Residue replacements in a minibinder against a Planctomycetaceae histidine kinase

The target was a histidine kinase from Planctomycetaceae, possibly a single domain of it.

Target sequence: MGFFDRFKSKPAAATVSSADSVARIMVVLECDGDQVLFILLADDGTINRMGTGTEDNREQGLFIGVIDTVAFVTVRSVCSPVLDDWIGGYGDPDAAGKRCKLLVGFQTSAGAELLSQWEYGTESKGPPAEVIAVVKRAVQATEDWYAEQKALSADG

Starting binder sequence: LRFLEELRERYKGRLDEEEEKYFEEFLKLLSSPVFKRQHEEGEITYEKAVEAFEEFLRIFRVLRRR

Computed backbone of the complex, before any changes:
């Protein structure tokens, strides 16, 4: 029985910082039971977007299509190594204000899925700045595309 | 389109009330000029769009679970 072979058999865990790297980024925000933001953005430019991140989200519509792959690259660029410390589920027992649930997710090209999930109140401490940075960049990178889809859909 | 009818059969009885609203929006999208142009230019397939919608449902259900 090889002592070293046994201790080396466990495969390396997937990480956000891995060079093999994130192929899809997901952001979902729900406030007071209403889904106000959904973004899925893949490295091939496949995009799914619903909502603006504000509470007037019901009439915004779901769009699926393709965006310039620079959008994914831009969002990936703010995913710092510290995000690996925030994989898991986190709740604020002292949550105040509107109750929000945030999911920031990463899928690797090998199919691993890493989720950072937060339950918090809008008037108390929320998710870490590094998690919020991903959310903000994902909205920024896809906003013009989303506006264009809505405008083209309205033209009929 | 027969593909949209096939999608309706595929999801029949498998969606709750809120998910059915999202499914109807998805069907409207697949029939829209904006999606049709991307499809005709080869940028996206119906199968890829269905995969993206399936991921939307899965993640939506994950968030609602807790």

All structures and binding effects described here were computed, and none was measured.

The first step combined F35L and R58E in the starting binder. F35 had only grazed target I64, while R58, in the binder's fourth helix, formed a salt bridge with target E113. The result was a large predicted loss, with no reliable placement of the binder. Glutamate would face a like charge at E113, a plausible cause, although the two replacements could not be separated.

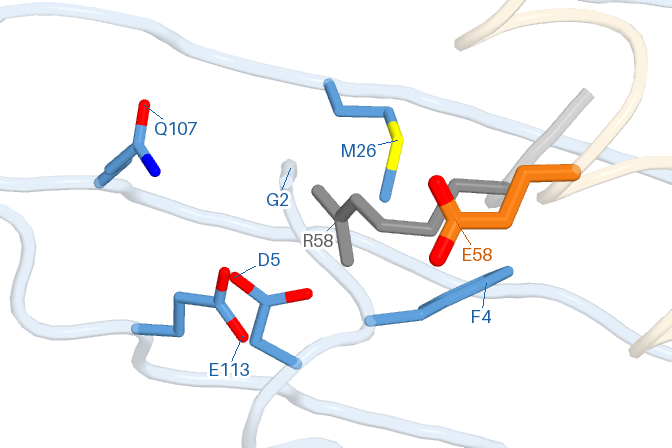
R58E near target M26, Q107 and E113, with the old side chain in gray, the new one in orange and target residues in blue. Only one of the repeated predictions is pictured each time, with dashes for its possible hydrogen bonds; some don't hold up in repeat predictions, and the text doesn't count them.

R58K exchanged the same salt-bridging arginine for another positive residue. This was predicted to destabilize the complex severely. Lysine kept no consistent contact with the target, and binder F56 and L63 lost their packing against target L62 and K101, respectively. Charge alone was apparently insufficient: arginine reaches farther, and its guanidinium group can offer paired hydrogen bonds to a carboxylate.

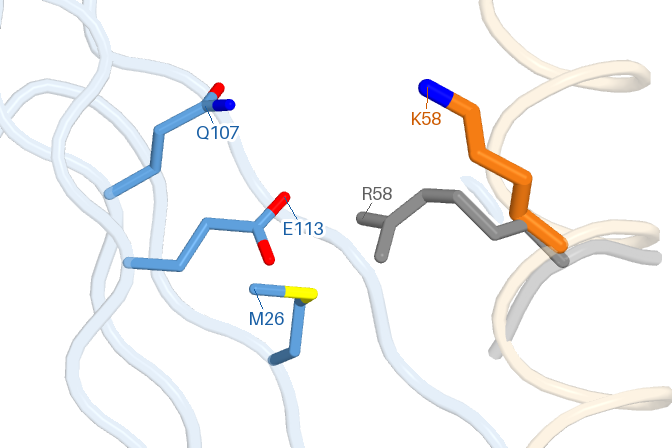
R58K with target M26, Q107 and E113.

F56S replaced a ring in the fourth helix that lay against target F38, M50 and L62. The change was predicted to be neutral, and the starting design remained the current lead. Serine still touched target F38 and added a hydrogen bond to target N48. Binder E55 gained a hydrogen bond to target Q107 but lost its salt bridge to target R24. New polar contacts may have roughly offset what was given up.

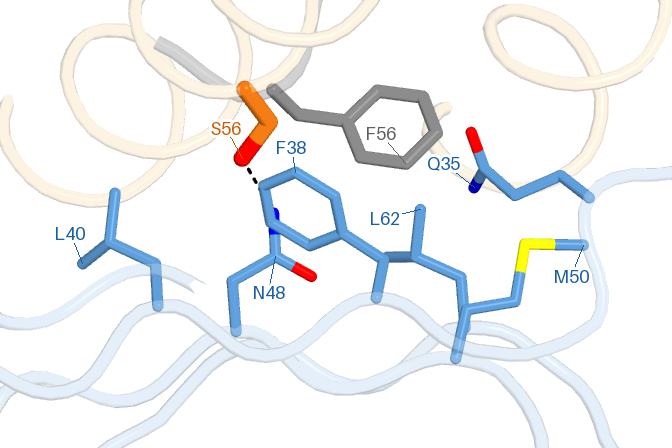
F56S with target F38, N48, M50 and L62.

Next, T45S was paired with L63R. Binder T45, in a loop, had no regular partner on the target, whereas L63 rested on target V28 and K101. The variant was a poorer predicted binder. S45 remained uninvolved, R63 retained only V28, and binder I59 lost target L103. A positive charge may fit badly among hydrophobic residues and a lysine, though T45S could have contributed.

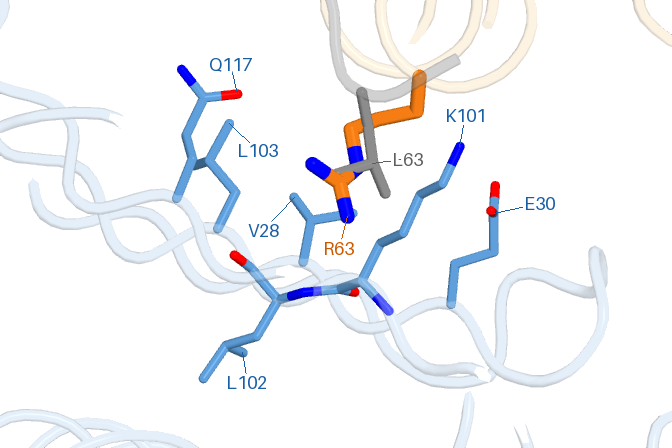
L63R with target V28, K101 and L103.

R58Y put an aromatic ring in place of the arginine that paired with target E113. It was predicted to impair binding greatly. Tyrosine merely brushed target F7, while binder I59 and L63 lost target L103 and K101, respectively. As with lysine, the salt bridge disappeared along with nearby packing, suggesting that arginine helped seat this end of the helix.

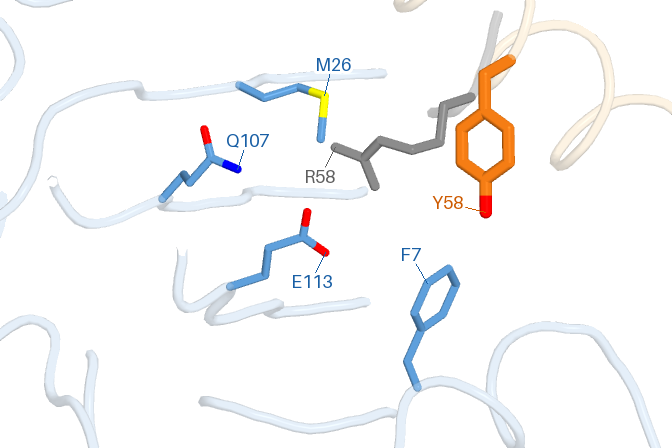
R58Y with target F7, M26, Q107 and E113.

A49E altered a fourth-helix alanine that made only slight contact with target I64. The replacement was predicted to be strongly deleterious, and no trustworthy bound arrangement emerged. With no new contacts to inspect, the reason was uncertain, but a larger, charged side chain may have had neither room nor a polar partner there.

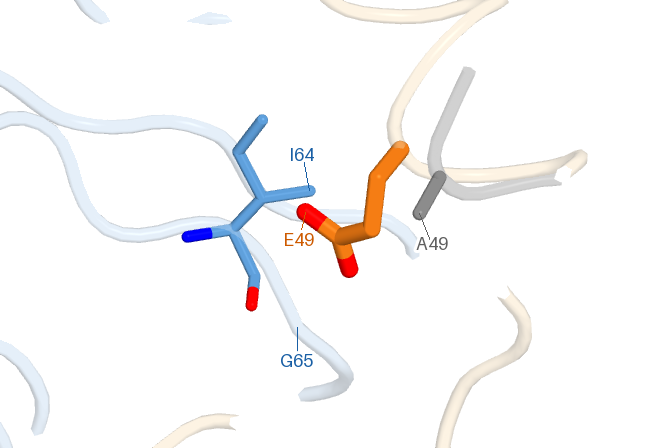
A49E with target I64 and G65.

The following step made L29F and E43K together. L29, in the binder's second helix, packed against target F63 and I64, and the loop residue E43 lightly touched target V66. The pair was predicted to stabilize the complex and became the current lead. Both new residues kept the same partners, while binder Y22 gained packing on target Q35 and binder E25 on target M50. The larger ring may have covered the hydrophobic strand better, but neither replacement could be credited alone.

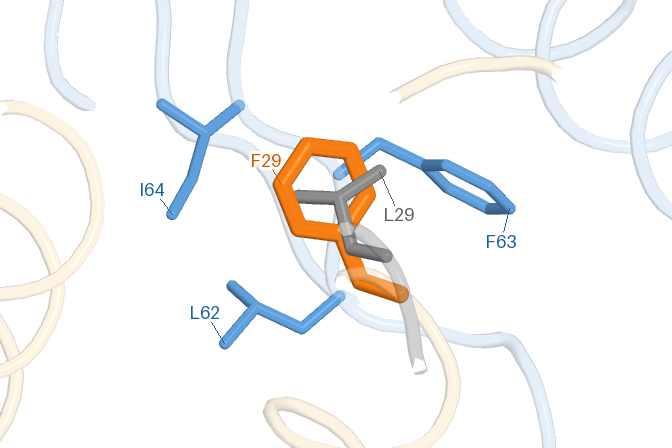
L29F with target L62, F63 and I64.

V34R changed a valine in the binder's third helix that sat against target F63, L152 and S153. A large predicted loss followed. Arginine hydrogen-bonded to target Q149 and packed against Q149 and L152, but both it and binder F29 were out of contact with target F63. The long side chain probably did not fit where the valine had sat, at a cost that the hydrogen bond could not repay.

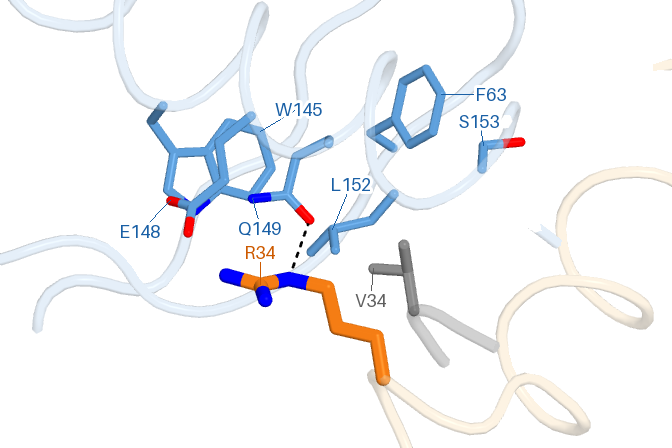
V34R with target F63, Q149, L152 and S153.

V62A shortened a fourth-helix valine that leaned on target L103. This gave a much poorer predicted binder. Alanine only skimmed target L115, and binder F56 lost target M50. The valine's branched side chain may have filled a small hydrophobic space that a lone methyl group could not.

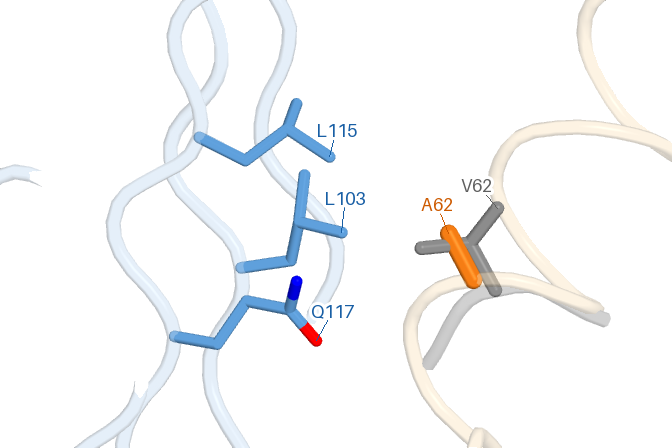
V62A with target L103, L115 and Q117.

E25R and F53E were then introduced together. Binder E25 had been resting on target M50, and binder F53 on target L62. The combination was predicted to impair binding. R25 packed against target M50 and L62 and hydrogen-bonded to the backbone of target Q60, while E53 made only glancing contact with target N48 and I64. Trading a hydrophobic ring for a charge may have outweighed the arginine's new contacts, though the effects were not isolated.

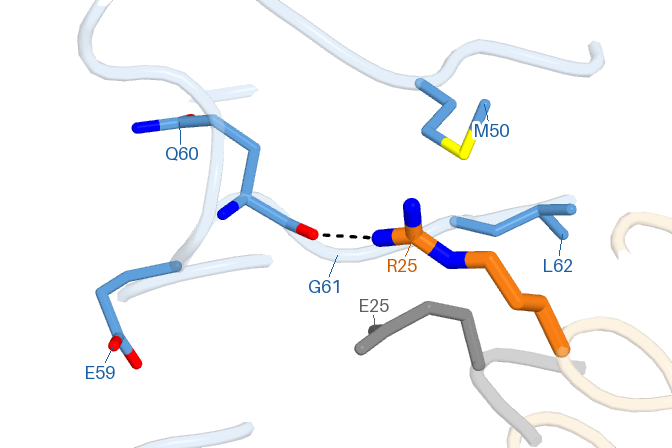
E25R with target M50, Q60 and L62.

E55Y replaced a fourth-helix glutamate that formed a salt bridge with target R24 and a hydrogen bond with target Q107, while lying near the like charge of target E113. It was predicted to destabilize the complex substantially. Tyrosine packed against target R24, L40 and Q107, but both polar bonds were gone, and binder Y22 and E25 lost their packing. Those bonds were probably worth more than the added bulk or any relief from repulsion.

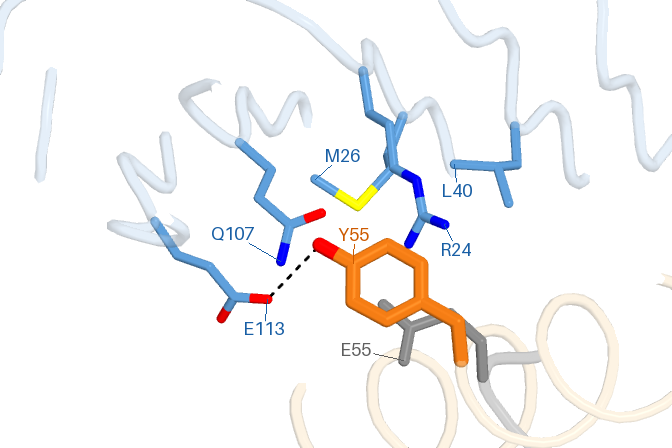
E55Y with target R24, L40, Q107 and E113.

At the binder's C-terminus, R64L was combined with R66Y. R64 had lightly touched target E30 and K101, and R66 had grazed target G89, Y90 and E119. The pair was predicted to be deleterious. L64 kept the same faint contacts, Y66 just reached target K101, and binder V62 lost target L103. These contacts explained little, although removing positive charges near target glutamates may have mattered.

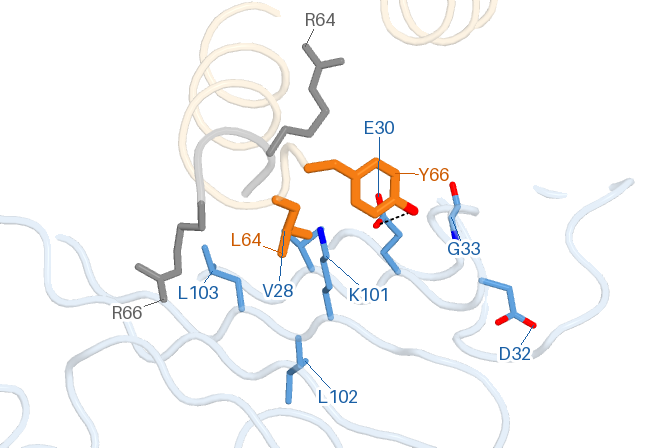
R66Y and R64L with target E30, K101 and L103, with the old binder overlaid on the new pose.

F56Q revisited the binder phenylalanine that, in the current lead, packed against target Q35, F38, M50 and L62. The replacement was predicted to improve binding and was carried forward. Glutamine kept contact with target F38 and hydrogen-bonded to target N48, and binder I59 gained target L40. Serine had made a similar bond with no net predicted benefit, albeit in an earlier background. Glutamine's greater length may have let it reach N48 with less disturbance to its neighbours.

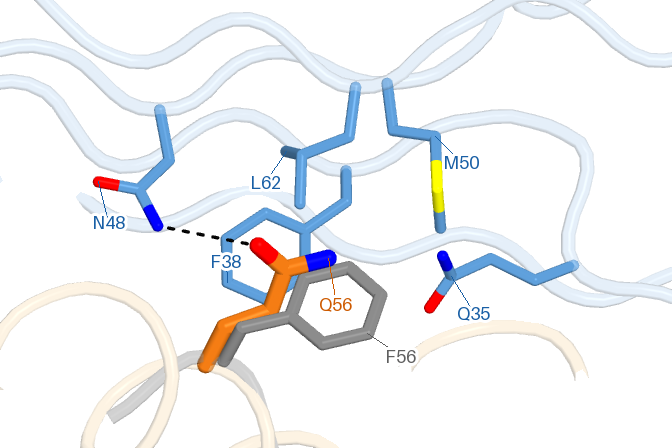
F56Q with target F38, N48, M50 and L62.

V34S returned to the third-helix valine, which now touched target F63, Q149, L152 and S153. This step produced a predicted gain and became the current lead. Serine stayed against target F63 and hydrogen-bonded to target Q149. Binder P33 moved onto target L152, binder Q38 bonded to the backbone of target V66, and binder K43 packed against V66. Arginine had also bonded to Q149, so the advantage probably lay in making that bond with a side chain small enough to let the helix settle.

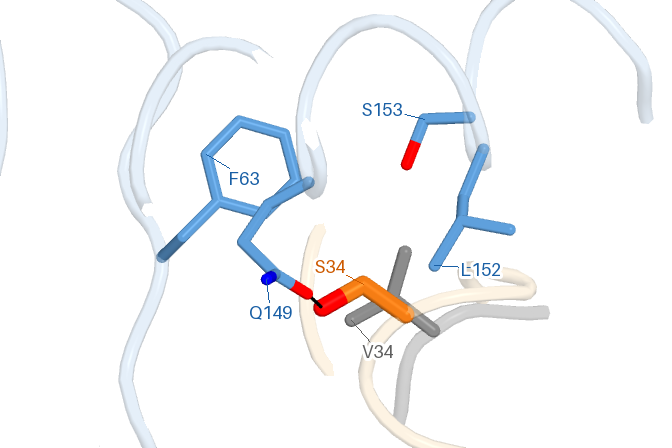
V34S with target F63, Q149, L152 and S153.

F29L and V62L were tried together. Binder F29 lay on target F63 and I64, while binder V62 by now only brushed target L103, L115 and Q117. The result was a poorer predicted binder. L29 kept the same partners and the new leucine at 62 made only light contacts, but binder Y22, F26 and P33 lost target Q35, L62 and L152, respectively. This was consistent with a preference for phenylalanine at 29, although a poor fit at 62 could equally have been responsible.

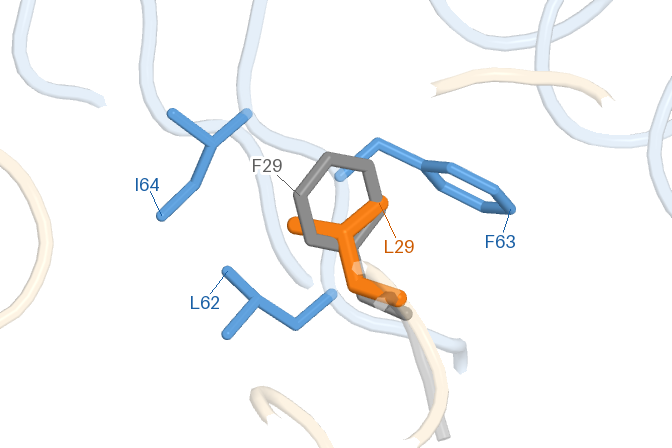
F29L with target L62, F63 and I64.

I44L was paired with L63A. The binder's loop residue I44 packed against target I64, and its L63 against target V28, K101 and L103. Together they were predicted to be neutral, so the current lead was retained. L44 only skimmed target I64 and G65, while A63 still reached V28 and L103. Position 63 seemed to tolerate a smaller nonpolar residue more readily than arginine, with the caveat that both were tested alongside other replacements.

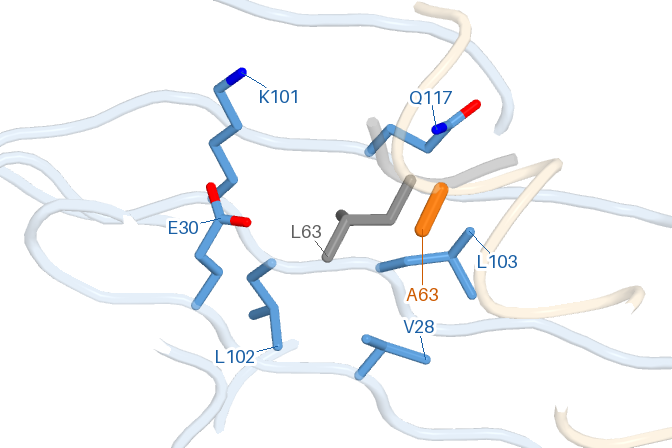
L63A with target V28, K101 and L103.

Q56Y replaced the binder glutamine that hydrogen-bonded to target N48 and, in the current lead, touched target F38 and L62. It was predicted to destabilize the complex. Tyrosine kept that packing and both touched and hydrogen-bonded to target Q35, but the bond to N48 vanished and binder I59 lost target L40. Like phenylalanine, it may have been too bulky for the close fit that glutamine allowed.

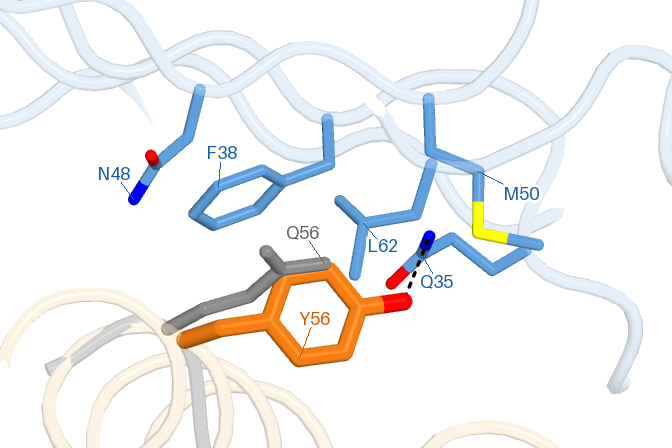
Q56Y with target Q35, F38, N48 and L62.

The best design overall carried L29F, E43K, F56Q and V34S. It was a far better predicted binder than the starting design, and its interface was modelled with confidence.

Final binder sequence: LRFLEELRERYKGRLDEEEEKYFEEFLKFLSSPSFKRQHEEGKITYEKAVEAFEEQLRIFRVLRRR

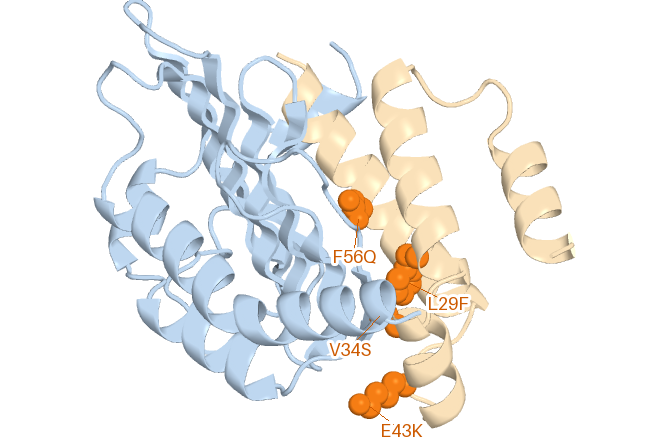
The whole final complex, with the target in pale blue, the binder in pale orange and side chains that differ from the start as orange spheres.

The predictions favored a binder that covered the target's hydrophobic strands and made well-placed polar bonds around them. Binder Y22, F26, F29, I44 and A52 covered the patch formed by target M50, L62, F63 and I64, while binder I59 and L63 lay across target M26, V28, F38, L40 and L103. The clearest polar requirements were arginine at binder position 58 for target E113 and glutamate at 55 for target R24. Glutamine was favored at 56, where it bonded to target N48 while packing against F38, and a small serine at 34, where it bonded to target Q149. Phenylalanine at 29 and lysine at 43 were supported only as a pair.

The predictions argued against lysine or tyrosine at binder position 58, rings at 55 and 56, arginine at 34, glutamate at 49 and alanine in place of valine at 62. Less certainly, since the evidence came from paired replacements, they also disfavored charges at 53 and 63 and the removal of the arginines at 64 and 66.